# Editing a nanobody against a grapevine DUF4219 protein

The target is a DUF4219 domain-containing protein from Vitis vinifera: MEPHQEGASIGRPPFLTGKNYSHWKVRMQYFLKMQSEKVWNAVEFGWSPPKVLDREGRPTHVIKPKLEWDRGDNEASENNARAMYSIFNAISTDEFRRIATCTSAKEAWDIL

The starting binder is a nanobody of 112 residues: EVQLVESGGGLVQAGGSLRLSCVASGIISSIDFMAWYRQPPGNERDWVATIFNKKIVTADSVKGRFTVSRDNAKNTLYLQMNSLEPEDTATYYCWDTLNMIWGQGTLVTVSS

A model of the two together, with the target as the first chain:
């Protein structure tokens, strides 16, 4: 067990030590909410890239080109990215292997 | 406008080595959270490796043969591929996890 320097730096997420995932998740939830409720919402409700819509307004499986993203698309993506960065900074390399291919903070959260 | 540019692909004999580069530019201001994927002809894109800050993980199929590194001053991610096998033949893509941007790919062909 390799303790990380928890709470030594202002703004660092709580580090996952050992196997106490549920205690860590409570502390991490608090940390993410302090950034913003929308960052936490990316974890709780998930995020996926916006899709191109067909003529009837139904999403296709084609991801909208990034240059066409509106402010809401960009904000949601940024909130997911902040949640992802916080989670990935808070874990060991062994845990990192388990979530290394995730693109959604919710996906990573649910695996841990 | 191309944000990730892979290079270094080519034809190599089995047992040989290649070094791929991925140069990030534009809206990609850092390469903290990057990955390599590959797409064999006629198949789906497969994960190869991910780097997040100082944490690096690689797929079991390439462990010990492929090494990821980066040069932050050049904003460049590298994939050193040794002991290449015909099964490594694929188009190799770099991926920016936080911005969700793919490169255009570089083709690697390994002849027996």
């Amino acid at each position: 067990m390799e303790p990380h320097q928890e709470g030594a730096s202002i703004g660092r997420p709580p580090f996952l030590t050992g196997k106490n995932y549920s205690h860590w998740k409570v502390r991490m939830q608090y940390f993410l909410k302090m950034q913003s409720e929308k960052v936490w919402n990316a974890v709780e409700f998930g995020w996926s890239p916006p899709k191109v819509l067909d003529r009837e307004g139904r999403p296709t499986h084609v991801i909208k080109p990034k240059l066409e993203w509106d402010r809401g698309d960009n904000e949601a993506s940024e909130n997911n990215a902040r949640a992802m960065y916080s989670i990935f900074n808070a874990i060991s390399t062994d845990e990192f292997r388990r979530i290394a291919t995730c693109t959604s903070a919710k996906e990573a959260w649910d695996i841990l | 406008e191309v944000q990730l540019v892979e290079s270094g692909g080519g034809l190599v004999q089995a047992g040989g080595s290649l070094r791929l580069s991925c140069v990030a530019s534009g809206i990609i201001s850092s390469i903290d959270f990057m990955a390599w994927y590959r797409q064999p002809p006629g198949n789906e894109r497969d994960w190869v490796a991910t780097i997040f800050n100082k944490k690096i993980v690689t797929a079991d199929s390439v462990k010990g043969r492929f090494t990821v590194s980066r040069d932050n001053a050049k904003n460049t991610l590298y994939l050193q591929m040794n002991s290449l096998e015909p099964e490594d033949t694929a188009t190799y893509y770099c991926w920016d996890t936080l911005n969700m941007i793919w490169g255009q790919g570089t083709l690697v062909t390994v002849s027996s």

Residues are numbered sequentially along each chain, not by an antibody scheme. All structures here, and all verdicts on binding, are computed rather than measured.

## The site

The site is largely helical. The binder's CDR2 loop lies against the target's aromatic Tyr85, Phe88 and Phe96, and also meets Asn89, Arg97 and Ala100. CDR1 touches target Met84, Tyr85 and Phe88, while CDR3 reaches Lys66, Ala81, Tyr85 and a patch of loop residues, Trp47, Pro49 and Thr103. Each candidate is made from the best design so far and compared with it.

## F52W and K55V

If F52W and K55V were made together in CDR2, binding would probably be severely compromised. In the starting binder, Phe52 rests against target Tyr85, Phe88, Asn89 and Phe96. Binder Lys55 lies along target Ser92 and Phe96 and hydrogen-bonds to the backbone of Phe88 and Ile91. With a larger ring at 52 and a short, branched side chain at 55, the binder cannot be placed reliably. Neither edit can be blamed alone, and both are discarded.

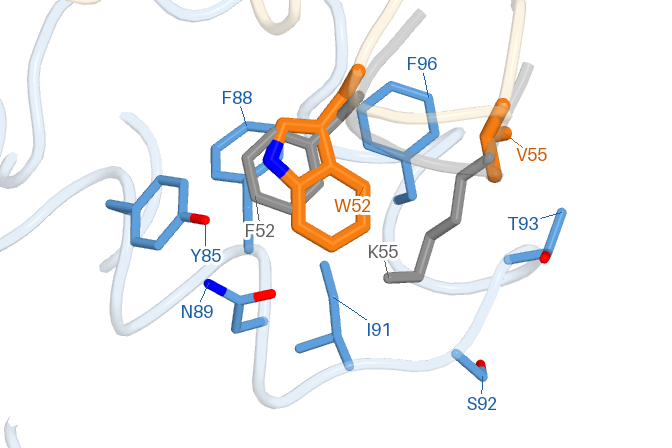
F52W and K55V near target Tyr85, Phe88, Ser92 and Phe96, with old side chains in gray, new ones in orange and target residues in blue. The close-ups each come from a single predicted structure, whose polar contacts are dashed; the description keeps to bonds found in a majority of the models.

## F52S

The F52S variant is one to drop, as it is predicted to bind far worse. Serine leaves only a small hydroxyl group where a phenyl ring met the target's aromatic cluster, and no dependable model of the complex emerges. The loss of nonpolar surface is a likely cause.

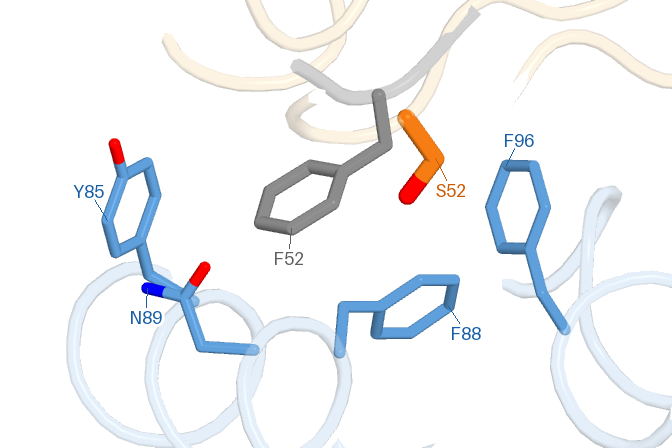
F52S laid onto the earlier design's pose, with target Tyr85, Phe88, Asn89 and Phe96.

## V57I

In terms of predicted binding, V57I is a step backward from the best design so far. Val57, in CDR2, sits against target Phe96 and Arg97. Isoleucine keeps these neighbors and reaches Ala100, but binder Thr50 loses its hydrogen bond to that alanine's backbone, and binder Trp95 parts from target Thr103. The extra carbon may nudge the surfaces apart, and valine stays.

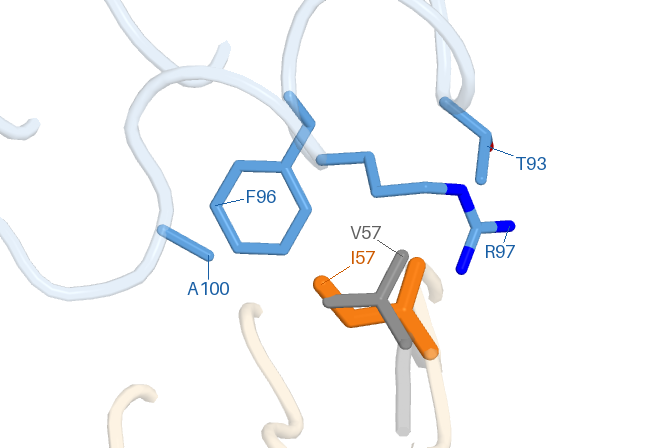
V57I beside target Phe96, Arg97 and Ala100.

## V57F

As a variant of the best design so far, V57F is expected to be a much weaker binder. A phenyl ring could in principle stack with target Phe96, but the candidate has no trustworthy placement. Taken with the isoleucine result, this suggests that the space valine occupies has little room to spare.

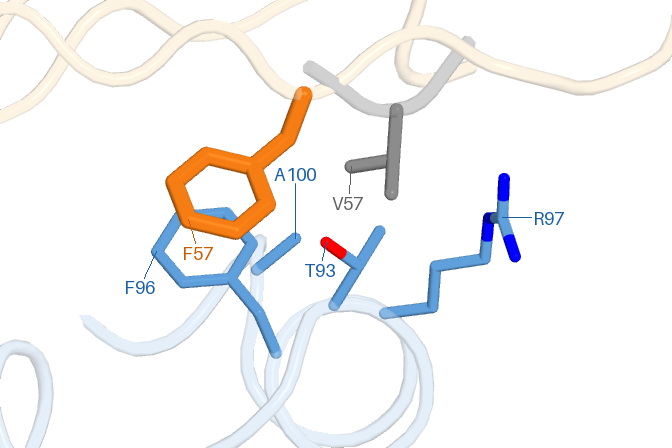
V57F with target Thr93, Phe96, Arg97 and Ala100.

## F52Y

If F52Y were made, binding would probably suffer greatly. Tyrosine keeps the ring of binder Phe52 and adds only a hydroxyl, yet the binder's position becomes uncertain. The surroundings formed by target Tyr85, Phe88 and Phe96 may offer that group neither space nor a hydrogen-bonding partner.

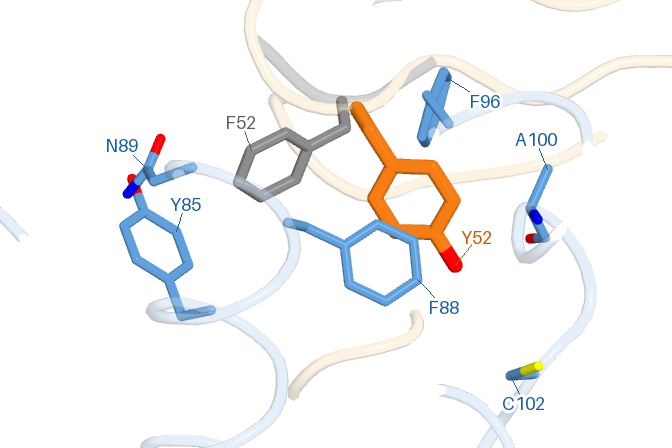
F52Y laid onto the earlier design's pose, among target Tyr85, Phe88, Phe96, Ala100 and Cys102.

## T50I

The T50I variant is set aside, with far poorer predicted binding. Thr50, in CDR2, touches target Phe96 and Ala100 and hydrogen-bonds to the Ala100 backbone. Isoleucine is bulkier and lacks the hydroxyl. No convincing complex forms in the model, and this candidate alone cannot tell which difference matters.

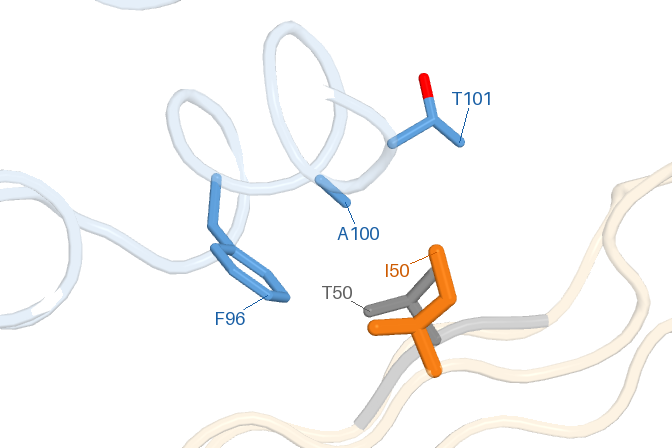
T50I beside target Phe96, Ala100 and Thr101.

## F52L

For computed binding, F52L is a long step backward. Leucine is hydrophobic like the phenylalanine it replaces, but the binder again finds no clear seat on the target. Nonpolar character alone seems insufficient here, and the target's aromatic cluster probably favors a flat ring of matching size.

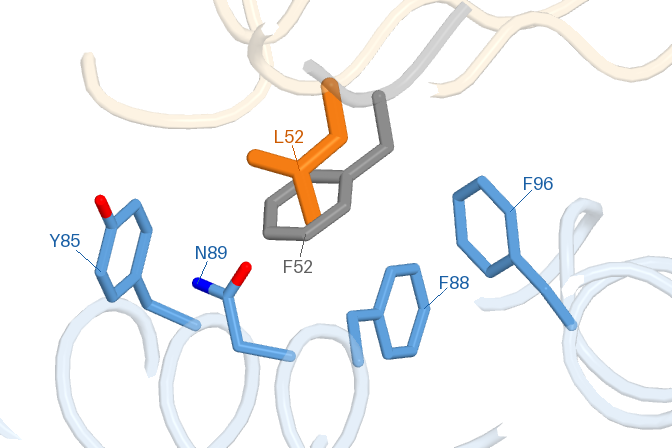
F52L among target Tyr85, Phe88, Asn89 and Phe96.

## L98M and N99K

The variant carrying L98M and N99K is predicted to be about as effective a binder as the best design so far. In CDR3, Met98 covers target Ala81 and Tyr85 as leucine does. Position 99 hydrogen-bonds to target Lys66 through its backbone, which lysine supplies as readily as asparagine. Elsewhere, binder Thr50 loses its bond to target Ala100, and binder Asp60 its salt bridge to target Arg97, at no evident net cost. The edits are not kept.

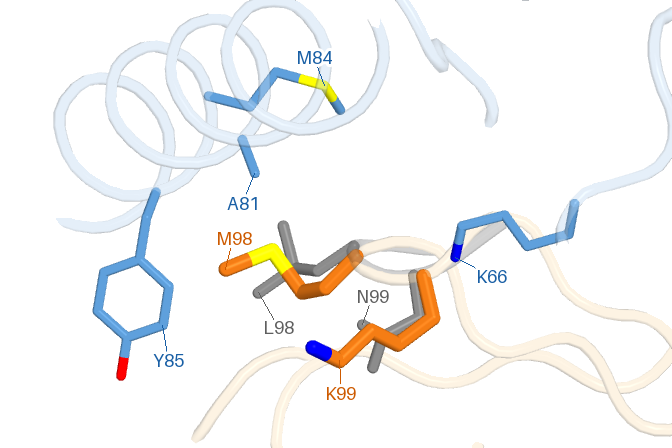
L98M and N99K with target Lys66, Ala81, Met84 and Tyr85.

## V57W

If V57W were made, binding would probably be badly impaired. Tryptophan puts the largest side chain where compact valine meets target Phe96 and Arg97, and the resulting arrangement is too uncertain to interpret. Like isoleucine and phenylalanine, it points to a size limit. The starting sequence is still the best design so far.

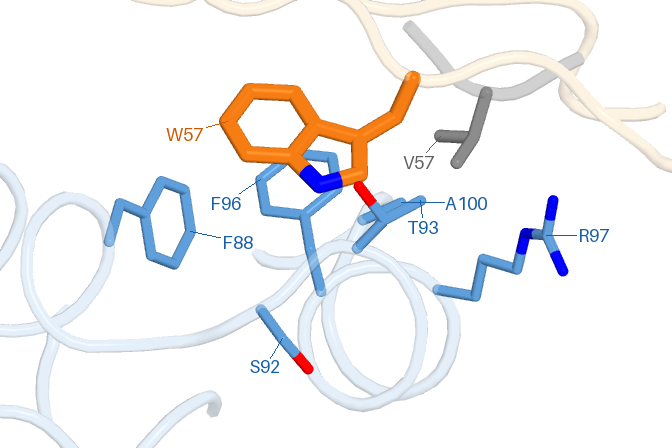
V57W near target Phe88, Thr93, Phe96 and Arg97.

## K55M

The K55M variant is a keeper, predicted to bind the target better. Methionine gives up the lysine's hydrogen bonds to the backbone of target Phe88 and Ile91 but stays against Ser92 and Phe96. Burying a charged amine means stripping away water, a cost those bonds may not repay, whereas methionine offers a similar slender chain without the charge. Met55 is carried forward.

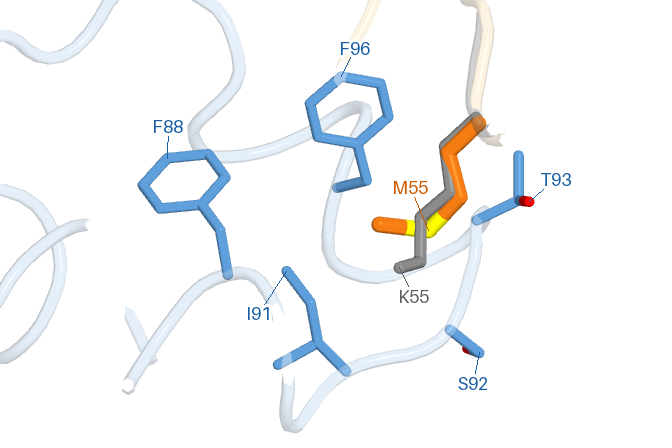
K55M beside target Phe88, Ile91, Ser92 and Phe96.

## T97W

In terms of modelled binding, T97W falls far behind the best design so far. Thr97, in CDR3, only grazes target Met84 and Cys102, and with tryptophan there the binder has no well-defined position. A loose contact need not mean a cavity, and this gap is probably too small for an indole ring.

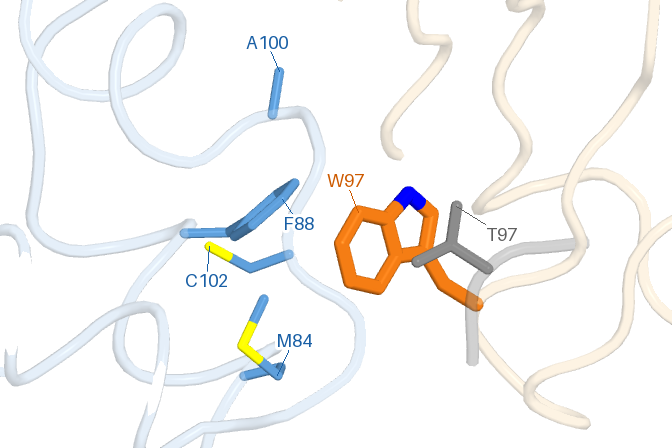
T97W with target Met84, Phe88, Ala100 and Cys102.

## N53L

As a variant of the best design so far, N53L is a much weaker binder by prediction. Asn53, in CDR2, hydrogen-bonds to target Asn89, while leucine, similar in size but nonpolar, merely brushes Asn89 and Tyr85. CDR1 changes too: Asp32 loses its hydrogen bond to target Tyr85, and Phe33 leaves target Met84 and Phe88 for Tyr85. The paired amides may help hold these loops in register, and new contacts elsewhere do not compensate.

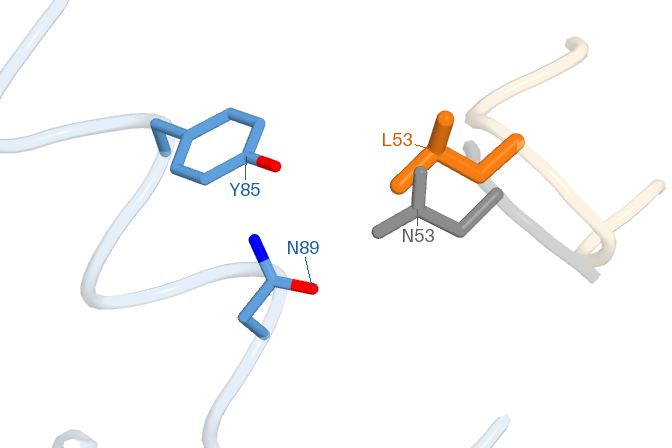
N53L beside target Tyr85 and Asn89.

## M55F

If M55F were made, binding would probably fall sharply. Phenylalanine still meets target Phe96 but lacks the methionine's contact with Ser92, and binder Asp32 loses its hydrogen bond to target Tyr85. A rigid ring may be unable to follow a surface that suits a flexible chain, and Met55 remains.

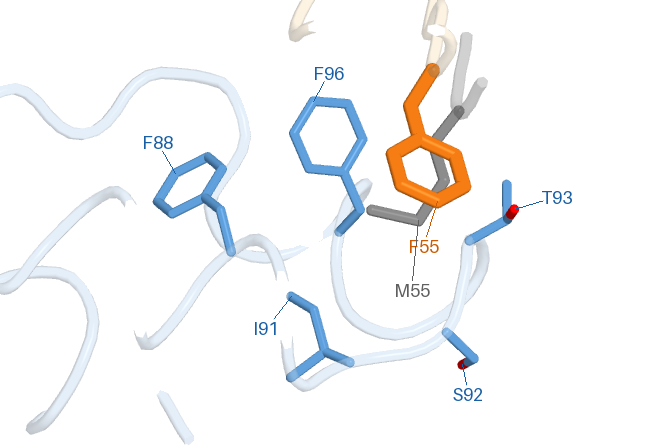
M55F near target Phe88, Ile91, Ser92 and Phe96.

## M100Y

The M100Y variant earns its place, with better predicted binding. Met100, in CDR3, lies on the target's loop patch of Trp47, Pro49 and Thr103. Tyrosine retains those contacts and extends to target Ile63. Aromatic rings pair well with proline and tryptophan, so fuller coverage of the patch plausibly explains the gain. The best design so far now carries K55M and M100Y.

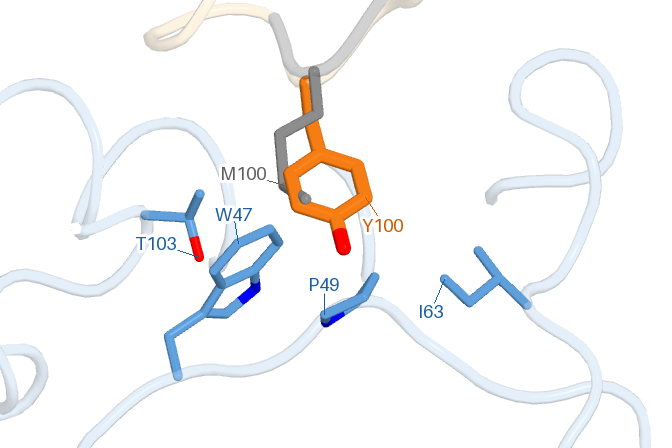
M100Y with target Trp47, Pro49, Ile63 and Thr103.

## I101E

For predicted binding, I101E is neither a gain nor a loss. Ile101, in CDR3, scarcely reaches target Lys66, whereas glutamate lies against it and forms a salt bridge. Charged groups already interact well with water, which may be why pairing them brings no clear benefit. Isoleucine is retained.

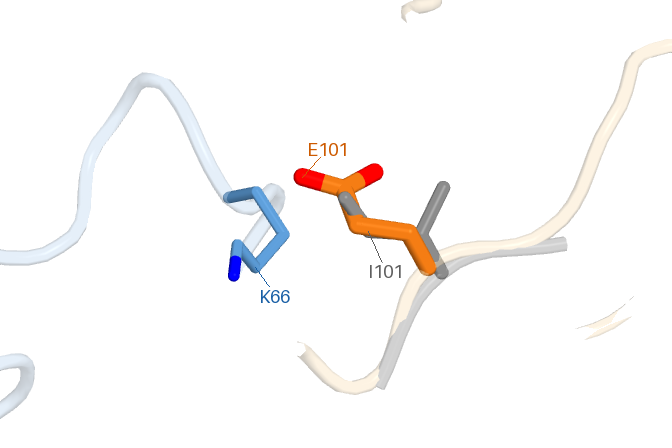
I101E beside target Lys66.

## F33L and N99R

With F33L and N99R, the design is expected to be a stronger binder. In CDR1, Leu33 keeps the phenylalanine's contact with target Phe88 but releases Met84, which binder Leu98 now touches. Binder Asp32 settles against target Tyr85 and binder Thr50 regains its bond to target Ala100, while binder Met55 loses touch with target Thr93.

In CDR3, Arg99 makes the same backbone hydrogen bond to target Lys66 as asparagine. The smaller residue at 33 may let its neighbors seat better, but neither edit is tested alone, so the credit belongs to the pair. Both are carried forward.

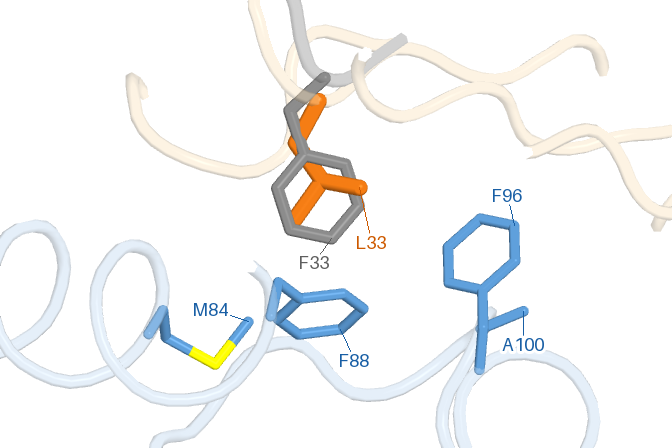
F33L among target Met84, Phe88, Phe96 and Ala100.

## D32I and T50V

If D32I and T50V were made, binding would probably be about the same. Ile32, in CDR1, leans on target Tyr85 as aspartate does. Val50 stays against target Phe96 and Ala100 without threonine's hydrogen bond, and binder Met55, Thr97 and Tyr100 pick up target Thr93, Thr103 and Trp69, respectively.

Valine is close to threonine in size, so the earlier T50I result may reflect bulk more than the missing hydroxyl, though the partner edit and changed background leave this uncertain. Neither edit is adopted.

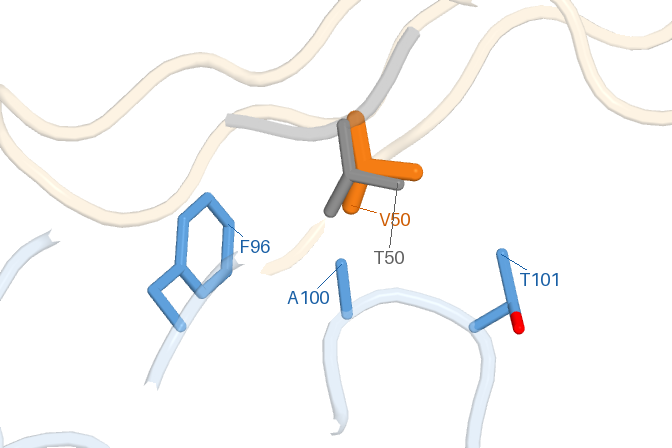
T50V beside target Phe96, Ala100 and Thr101.

## F52D

The F52D variant is dropped, its computed binding being far worse. Of the phenylalanine's target partners, aspartate keeps only Phe96, and the whole binder shifts. Binder Glu1 and Asp32 lose target Leu67 and Tyr85, respectively, and binder Thr50 loses its bond to target Ala100. A short, charged side chain is probably a poor match for this aromatic surface.

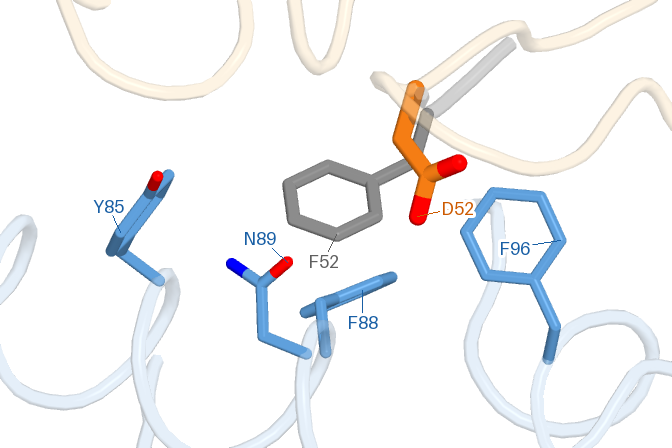
F52D with target Tyr85, Phe88, Asn89 and Phe96.

## D32S

In terms of predicted binding, D32S is about level with the best design so far. Serine only skims target Tyr85, where aspartate rests against it, while binder Thr97 and Tyr100 gain contacts with target Thr103 and Trp69, respectively. These changes may offset each other, or position 32 may contribute little in this design. Asp32 stays.

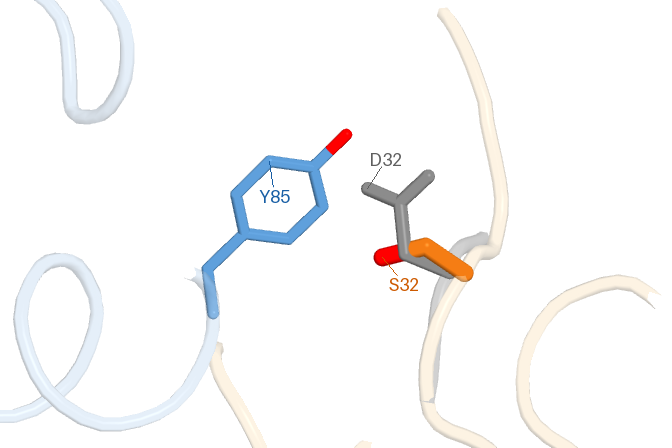
D32S beside target Tyr85.

## The final design

The best design overall carries F33L, K55M, N99R and M100Y. It is predicted to bind far better than the starting nanobody, and its interface is modelled with confidence.

Its sequence is: EVQLVESGGGLVQAGGSLRLSCVASGIISSIDLMAWYRQPPGNERDWVATIFNKMIVTADSVKGRFTVSRDNAKNTLYLQMNSLEPEDTATYYCWDTLRYIWGQGTLVTVSS

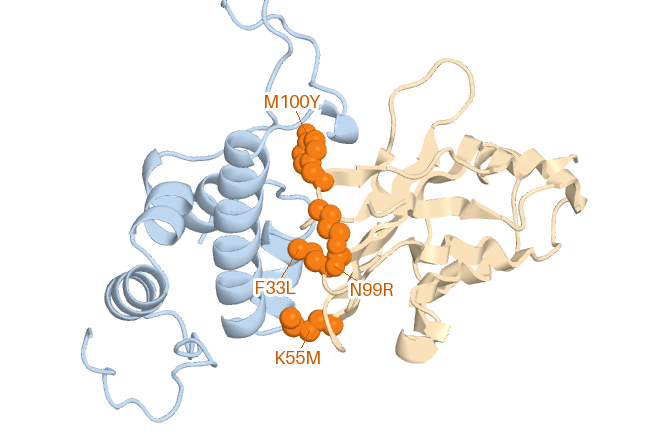
The whole final complex, with the target in pale blue, the binder in pale orange and the side chains that differ from the start as orange spheres.

## What this target wants from a binder

The predictions favor a closely fitted CDR2 over the target's Tyr85, Phe88 and Phe96. On the binder, that means phenylalanine at 52, asparagine at 53 to pair with target Asn89, flexible and uncharged methionine at 55, and small beta-branched side chains at 50 and 57. In CDR3 they favor tyrosine at 100, against target Trp47 and Pro49. Binder Leu33 and Arg99 are supported only as a pair.

Binder positions 32, 98 and 101 appear more tolerant, and a salt bridge from 101 to target Lys66 brings no predicted gain. The changes to avoid are replacing Phe52, even with a close relative, putting leucine at 53 or a rigid ring at 55, and adding bulk at 50, 57 or 97. On this surface, predicted binding seems to depend more on shape and matching polarity than on simply adding contacts.